# Designing a minibinder against 4a-hydroxytetrahydrobiopterin dehydratase

The target is 4a-hydroxytetrahydrobiopterin dehydratase: MSTAKEYPALPDEEVAERLKQELPGWYLEGRWIRRKFNTDGWPTTLMLVNTIAYLAEAAWHHPDLEVTWGKVWVKLRTHAAGGITEKDFTLARQIEQSVLWRPDESSPLDGTPNKWVRGGSKE

The starting binder is: SAGEPPPTPEELEAAMREAEVPKQQLLASYAAMGYSEGMYTMTLEEAKDDDTGNLQFMIRIEFAEKDQ

Here is the predicted structure of the unmutated complex.
């Protein structure tokens, strides 16, 4: 009995369209879906990387990362499928909502006064 | 408002030599979370800052194909 769930690689055109609809800020490049995050510096970057690693371990799906002093690029693909699958979209959504979360206006939490973690554009 | 100014190329070269501290912090974090040596690689590289064009360190973390 197969225990592996098989999620086929999606065509590039479908990936690009779904990113525009579901994950603005993520982009398809070099058979990866990618996302840039900006931070206020190394302490925030370290926390960001640890958060992504935590989510990846919980999901058992691990992105590649490119980490600089104040920037992190997250790169996702499904190696076994040779491309982008629903697994990548699922984890990308969790990362996006988790690392960019801030208390809303109704929250008793004040939220950080710092710039903190912000989404970056591909450009 | 604005944070620290970006480092010059010479400052980045010095920071690359000292980038081992940031790299060790990430290694310790991954070890604390239970990632084993064979699951990923972590390498220190030079890269160009996409905003300023200045040289900076980059730590590349790459995972092996699904390892269980």
């Amino acid at each position: 009995m197969s225990t592996a769930k098989e999620y086929p690689a999606l065509p590039d055109e479908e990936v690009a369209e779904r990113l525009k609809q579901e994950l603005p800020g993520w982009y398809l490049e070099g058979r990866w879906i990618r996302r840039k995050f900006n931070t206020d510096g190394w302490p925030t970057t370290l926390m960001l990387v640890n958060t992504i690693a935590y989510l990846a371990e919980a999901a058992w799906h691990h992105p590649d990362l490119e980490v600089t002093w104040g920037k992190v690029w997250v790169k996702l693909r499904t190696h076994a499928a040779g491309g982008i699958t629903e697994k990548d979209f699922t984890l990308a959504r969790q990362i996006e909502q988790s690392v960019l979360w801030r208390p809303d206006e109704s929250s008793p939490l004040d939220g950080t006064p710092n710039k903190w973690v912000r989404g970056g554009s591909k450009e | 408002s604005a944070g620290e100014p970006p480092p010059t190329p010479e400052e980045l070269e010095a920071a690359m030599r000292e980038a081992e501290v940031p790299k060790q912090q990430l290694l310790a974090s991954y070890a604390a979370m239970g990632y084993s040596e064979g699951m990923y690689t972590m390498t220190l590289e030079e890269a160009k800052d996409d905003d300023t064009g200045n040289l900076q360190f980059m730590i590349r973390i790459e995972f092996a194909e699904k390892d269980q």

All structures and outcomes here are computed predictions, and none has been tested by experiment.

1. Where does p.Ile61Leu stand relative to the starting binder? Behind it in predicted binding, so the starting binder remains the current lead. Either residue, on the binder's second strand, touches target Leu65 and hydrogen-bonds to its backbone. Other contacts shift: binder Tyr35 gains hydrogen bonds, while binder Tyr30 and Met39 lose touch with target Val49 and Trp60, respectively. Isoleucine branches close to the backbone and may suit this strand better.

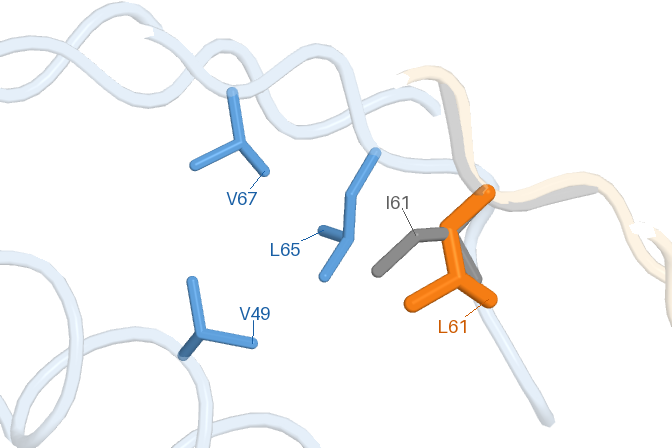
Close-up of p.Ile61Leu, with the old side chain gray, the new one orange, and target Val49, Leu65 and Val67 blue. Dashes in these pictures mark polar contacts in a single prediction; only those that persist from model to model count as bonds in the text.

2. Does p.Tyr35His + p.Met58Val show enhanced affinity over the current lead? No, predicted affinity is comparable, and the lead stays. In a binder loop, Tyr35 lies against target Ala53, Glu57 and His62 and bonds to the Ala53 backbone, whereas histidine only hydrogen-bonds to Glu57. On the second strand, valine preserves methionine's contacts with target Glu66 and Thr68.

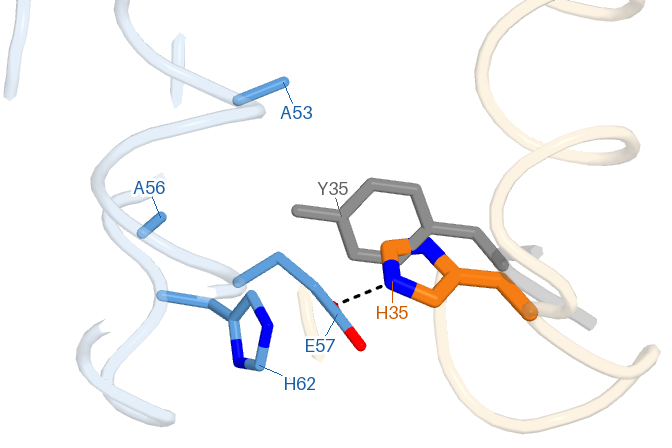
The p.Tyr35His replacement with target Ala53, Ala56, Glu57 and His62.

3. Does p.Asp51Leu bind more tightly than the current lead? No, it is predicted to bind less tightly and is dropped. The binder's loop aspartate forms a salt bridge with target Lys71, while uncharged leucine finds no lasting partner. Neighboring binder Asp50 also loses its bridges to target Lys36 and Lys71, suggesting that negative charge helps hold this loop in place.

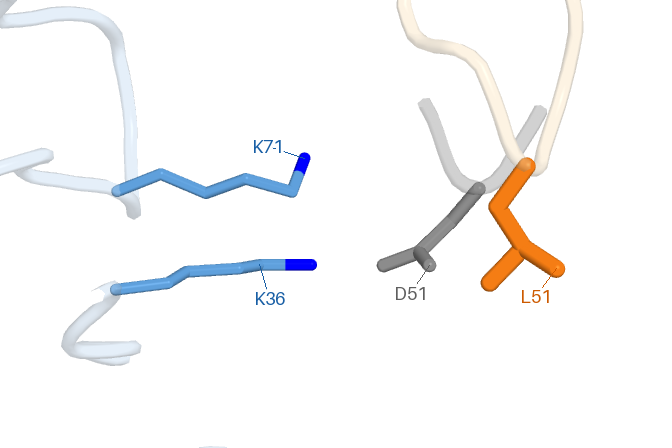
The p.Asp51Leu replacement with target Lys36 and Lys71.

4. Does p.Ser29Arg + p.Asp67Ile help or harm binding? It harms predicted binding, and the current lead stands. On the binder's helix, Ser29 hydrogen-bonds to target Asn50, which arginine merely grazes. In the binder's tail, isoleucine rests against target Trp60, which aspartate hardly reaches. The lost bond may outweigh the added packing, but neither replacement is tested alone.

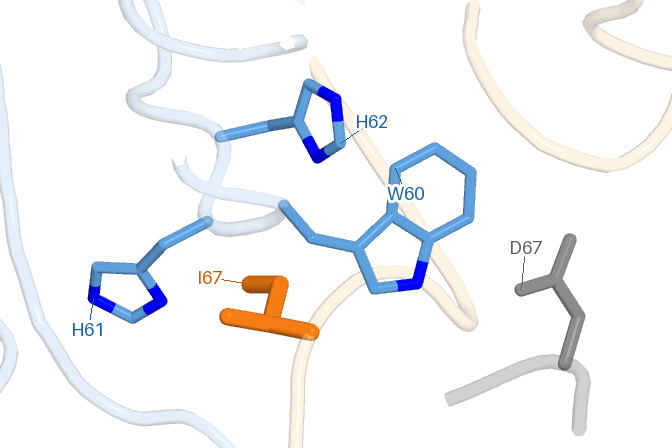
The p.Asp67Ile replacement with target Trp60, His61 and His62, the old binder laid onto the new pose.

5. Can p.Leu27Lys + p.Asp67Tyr out-bind the current lead? Yes, it is predicted to, and this design becomes the lead. Binder helix position 27 makes no lasting target contact with either residue. Where Asp67 only brushes target Trp60, tyrosine lies against Trp60 and His62 and forms backbone hydrogen bonds with the latter. Nearby, binder Glu65 gains a hydrogen bond to target His79, and binder Gln68 engages target Trp32 and Asp64. An aromatic ring plausibly anchors the tail among the target's rings, though a contribution from the lysine cannot be excluded.

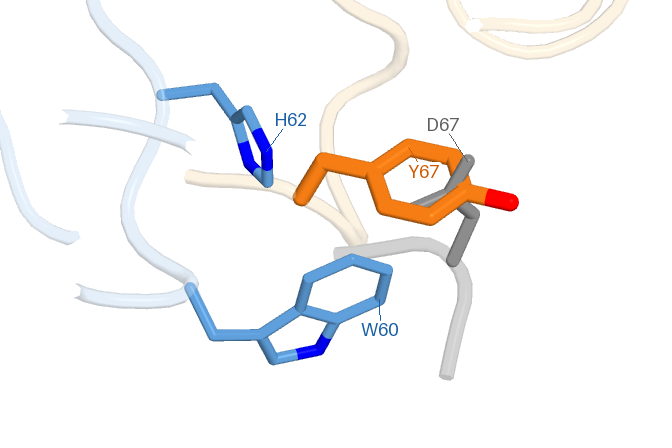
The p.Asp67Tyr replacement with target Trp60 and His62, the old binder laid onto the new pose.

6. In which direction, if any, does p.Arg60Glu move binding? Sharply downward in the prediction, so it is discarded. Arg60, on the binder's second strand, lies along target Glu66 and forms a salt bridge with it, despite the nearby positive charge of target Lys75. Glutamate gives up that contact and sets a negative charge beside Glu66, probably turning attraction into repulsion.

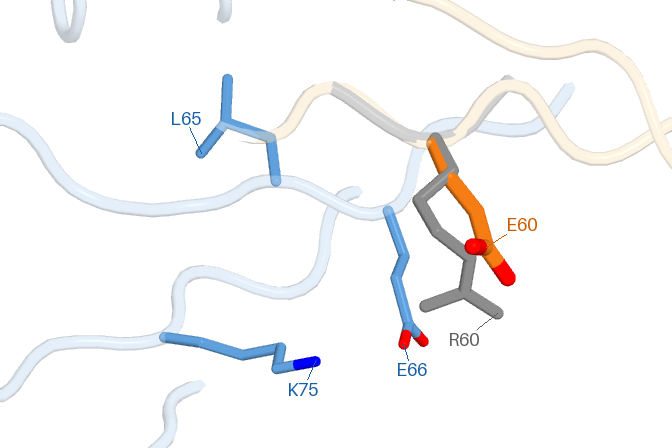
The p.Arg60Glu replacement with target Leu65, Glu66 and Lys75.

7. Where does p.Ile59Trp + p.Ile61Phe stand against the current lead? Far behind in predicted binding, so both isoleucines stay. These strand positions retain their backbone hydrogen bonds to target Val67 and Leu65, respectively, and phenylalanine adds contact with Val67. Packing shifts around them, however, with binder Tyr30 leaving target Ala53 and binder Met33 trading target Asn50 for Tyr54. One or both rings may be too bulky for the binder's helix to settle as before.

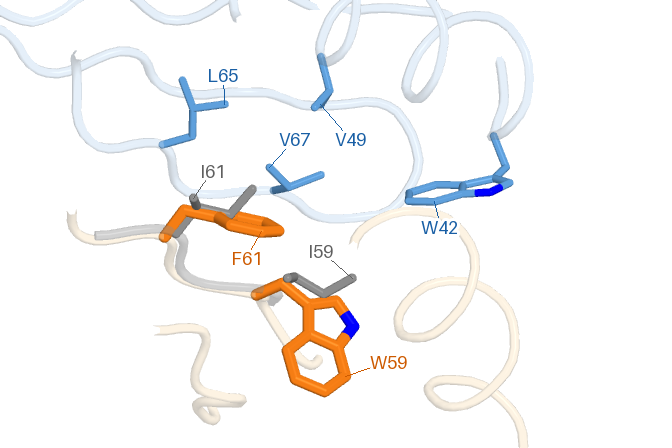
The p.Ile59Trp + p.Ile61Phe replacements with target Trp42, Val49, Leu65 and Val67.

8. Does p.Asp51Gly enhance affinity over the current lead? No, predicted affinity is diminished, and aspartate stays. Glycine loses the salt bridge to target Lys71, as does binder Asp49, while binder Asp50 parts from target Lys36 and Trp73. Since leucine and glycine both fare worse here, the missing charge is a likelier cause than side-chain size.

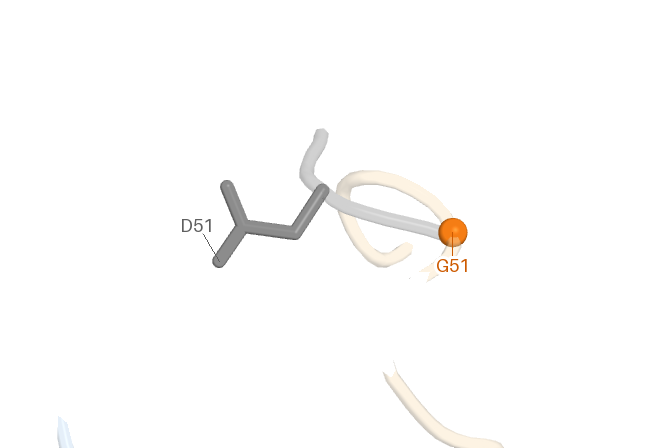
The p.Asp51Gly replacement, with the old binder laid onto the new pose and no target residue close enough to draw.

9. Does p.Phe57Asn bind more tightly than the current lead? No, its modelled binding is weaker, and it is set aside. Phe57, on the binder's second strand, rests against target Thr68 and Trp69, whereas asparagine only skims target Val67 and Thr68. A small polar side chain may be a poor match for this partly nonpolar spot.

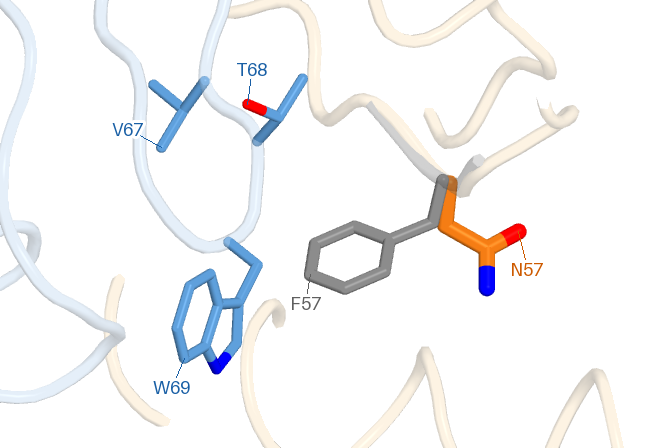
The p.Phe57Asn replacement with target Val67, Thr68 and Trp69.

10. Put plainly, does p.Tyr35Ile help or harm? It helps predicted binding and joins the current lead. The binder's loop tyrosine touches target Ala53, Glu57 and His62, with hydrogen bonds to Ala53 and Glu57. Isoleucine makes only glancing contact with Ala53 and Glu57, while binder Pro22 gains contact with target Leu46. These contacts do not readily explain the improvement, but tyrosine's hydrogen bonds appear dispensable.

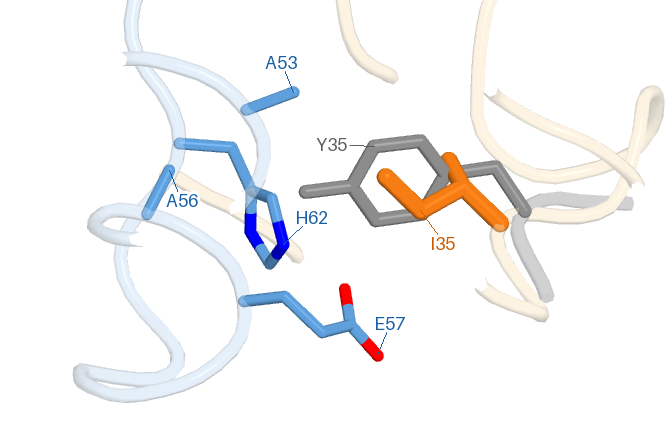
The p.Tyr35Ile replacement with target Ala53, Ala56, Glu57 and His62.

11. Can p.Pro22His + p.Met58Leu out-bind the current lead? No, the prediction is a tie, and neither is kept. On the binder's helix, histidine retains proline's contact with target Trp42 but loses Leu46, and binder Gln25 and Leu26 also shift from Leu46 toward Trp42. On the strand, leucine meets target Glu66 and Thr68 as methionine does. The gains and losses may roughly cancel.

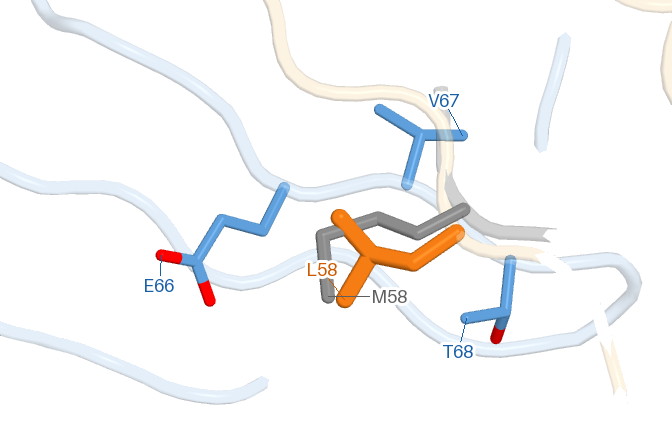
The p.Met58Leu replacement with target Glu66, Val67 and Thr68.

12. Which way, if any, does binding move with p.Met33Tyr + p.Ile61Leu? Downward: predicted binding deteriorates, and the current lead holds. On the binder's helix, tyrosine keeps methionine's contacts with target Asn50 and Ala53, adds a hydrogen bond to Asn50 and reaches Tyr54. Leucine preserves the strand's pairing with target Leu65. Because p.Ile61Leu is unfavorable alone in design 1, it is the likelier culprit, though tyrosine's own effect is unknown.

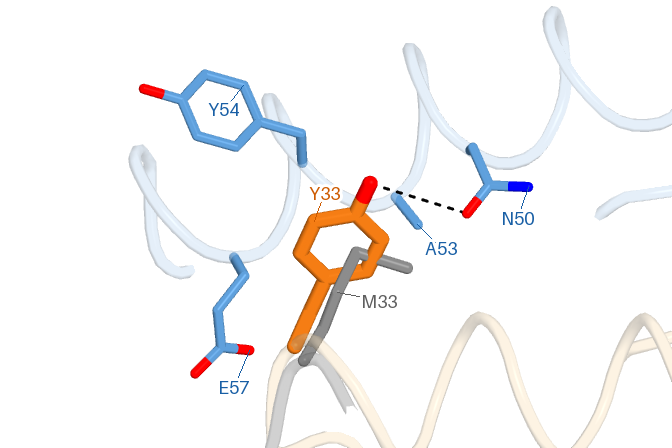
The p.Met33Tyr replacement with target Asn50, Ala53, Tyr54 and Glu57.

13. Where does p.Phe57Pro stand relative to the current lead? Ahead in predicted binding, so it is carried forward. In the lead it displaces, binder Phe57 only brushes target Val67 and Thr68, and proline does the same. Binder Asp50 gains a salt bridge with target Lys71. Proline restricts the backbone in a way asparagine cannot, which might help position the nearby acidic loop; its own contacts do not explain the gain.

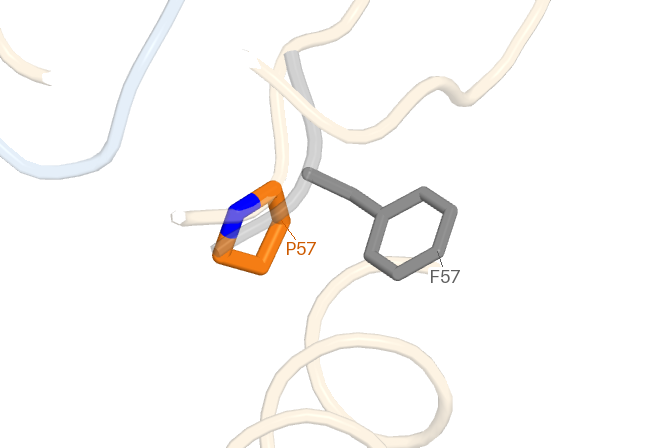
The p.Phe57Pro replacement, with no target residue close enough to draw.

14. Does p.Met33Phe + p.Gln56Val show greater affinity than the current lead? No, computed affinity is comparable, so the lead is unchanged. On the binder's helix, phenylalanine keeps contact with target Asn50 and Ala53 but loses Tyr54, which methionine now reaches. On the second strand, valine touches target Thr68 just as glutamine does. Both positions seem to allow some variety.

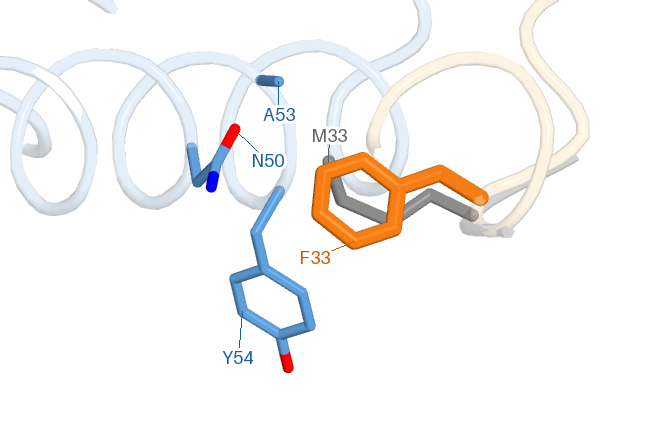
The p.Met33Phe replacement with target Asn50, Ala53 and Tyr54.

15. Does p.Leu26Phe + p.Glu65Ser bind more tightly than the current lead? No, about as tightly in the prediction, and it is not adopted. On the binder's helix, phenylalanine adds target Trp42 and Val67 to leucine's partners, Leu46 and Val49, although binder Pro22 loses touch with Leu46. In the tail, serine stays against target His79 without glutamate's hydrogen bond. The replacements may offset each other, or each may matter little.

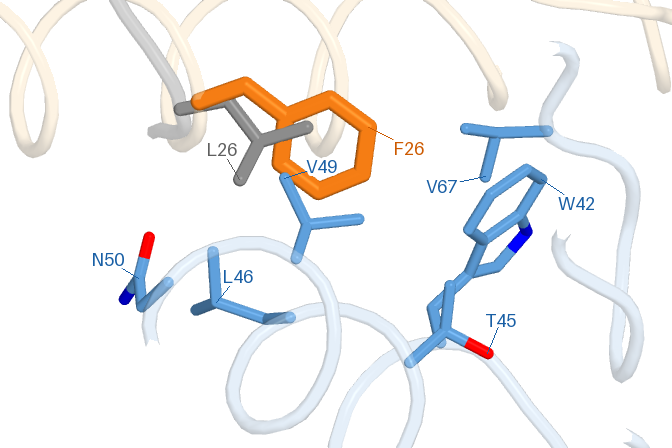
The p.Leu26Phe replacement with target residues including Trp42, Leu46, Val49 and Val67.

16. Does p.Glu62Thr help or harm binding? Neither, really, according to the prediction, so the current lead stays. Glu62, on the binder's second strand, lies against target Asp64, bringing like charges together. Threonine keeps the contact and removes the charge, so that repulsion apparently costs little.

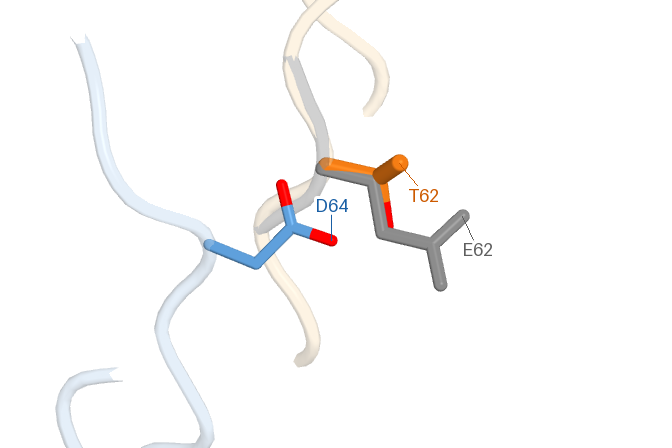
The p.Glu62Thr replacement with target Asp64.

17. Can p.Glu65Leu out-bind the current lead? No, it ties in modelled binding, and glutamate remains. Leucine still rests against target His79 but lacks glutamate's hydrogen bond to it, and binder Gln68 loses its bond to the backbone of target His62. As the serine in design 15 also suggests, hydrogen bonding from this tail side chain seems optional.

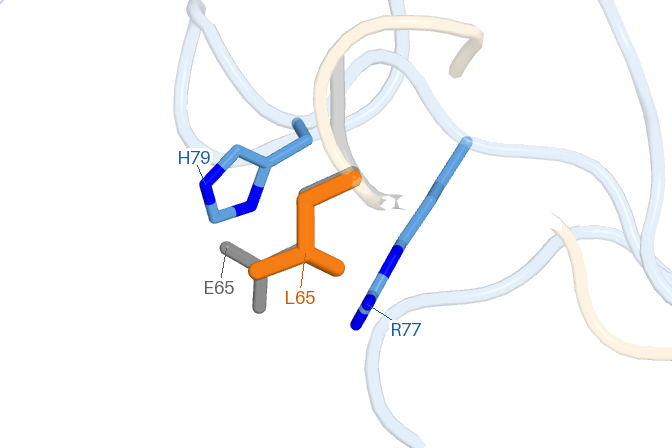
The p.Glu65Leu replacement with target Arg77 and His79.

18. In which direction, if any, does p.Phe63Tyr shift binding? No clear shift is predicted, and the current lead is retained. Either ring on the binder's second strand lies against target His62, with a backbone hydrogen bond to target Asp64. Elsewhere, binder Asp51 gains a salt bridge to target Lys36, while binder Met33 leaves target Ala53 and Tyr54. The added hydroxyl finds no evident partner.

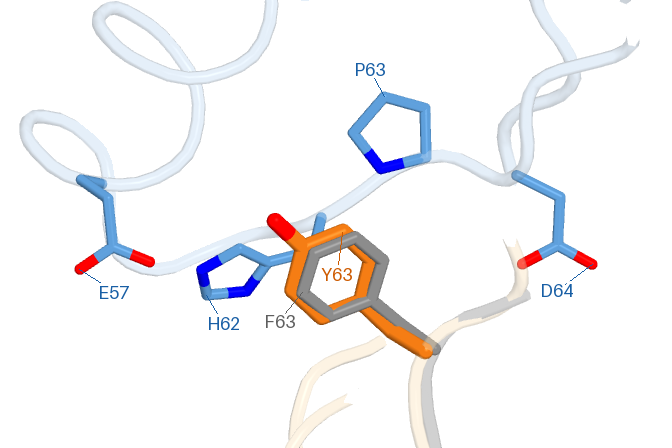
The p.Phe63Tyr replacement with target Glu57, His62, Pro63 and Asp64.

The best overall is design 13, which carries p.Leu27Lys + p.Tyr35Ile + p.Phe57Pro + p.Asp67Tyr. It is predicted to bind far better than the starting binder, with a confidently modelled interface.

Its sequence is: SAGEPPPTPEELEAAMREAEVPKQQLKASYAAMGISEGMYTMTLEEAKDDDTGNLQPMIRIEFAEKYQ

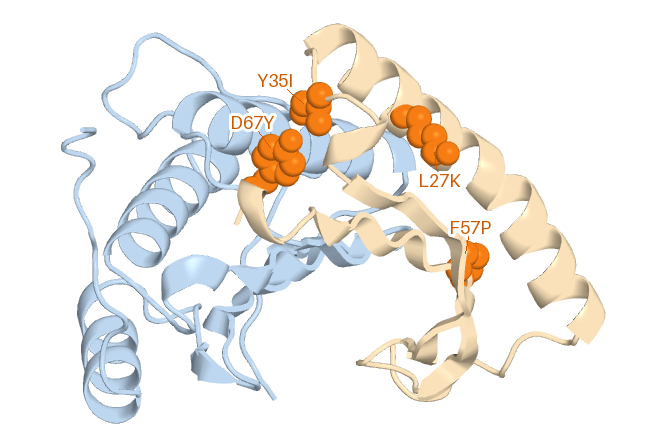
The whole final complex, with the target pale blue, the binder pale orange and side chains that differ from the start as orange spheres.

What does this target want from a binder? The predictions favor a strand that pairs with the backbone of target Leu65 and Val67, with isoleucine at binder positions 59 and 61 and arginine at 60 facing target Glu66. They also favor an acidic loop, binder Asp49 to Asp51, beside target Lys36 and Lys71. Along the binder's helix, largely nonpolar side chains at 22, 26, 30 and 33 cover target Trp42, Leu46, Val49 and Ala53, while binder Ser29 hydrogen-bonds to target Asn50.

Around this core, the favored binder has isoleucine at 35, proline at 57, an aromatic ring at 63 against target His62, and tyrosine at 67 against target Trp60 and His62, although that tyrosine is only tested together with binder Lys27. Binder positions 56, 58, 62 and 65 appear more forgiving.

The predictions advise against glutamate at binder position 60, loss of the charge at 51, asparagine at 57, leucine at 61, and large rings at 59 and 61 together. Arginine at 29 combined with isoleucine at 67 is also disfavored. Added contacts alone are an unreliable guide, since several designs gain them with no improvement in predicted binding.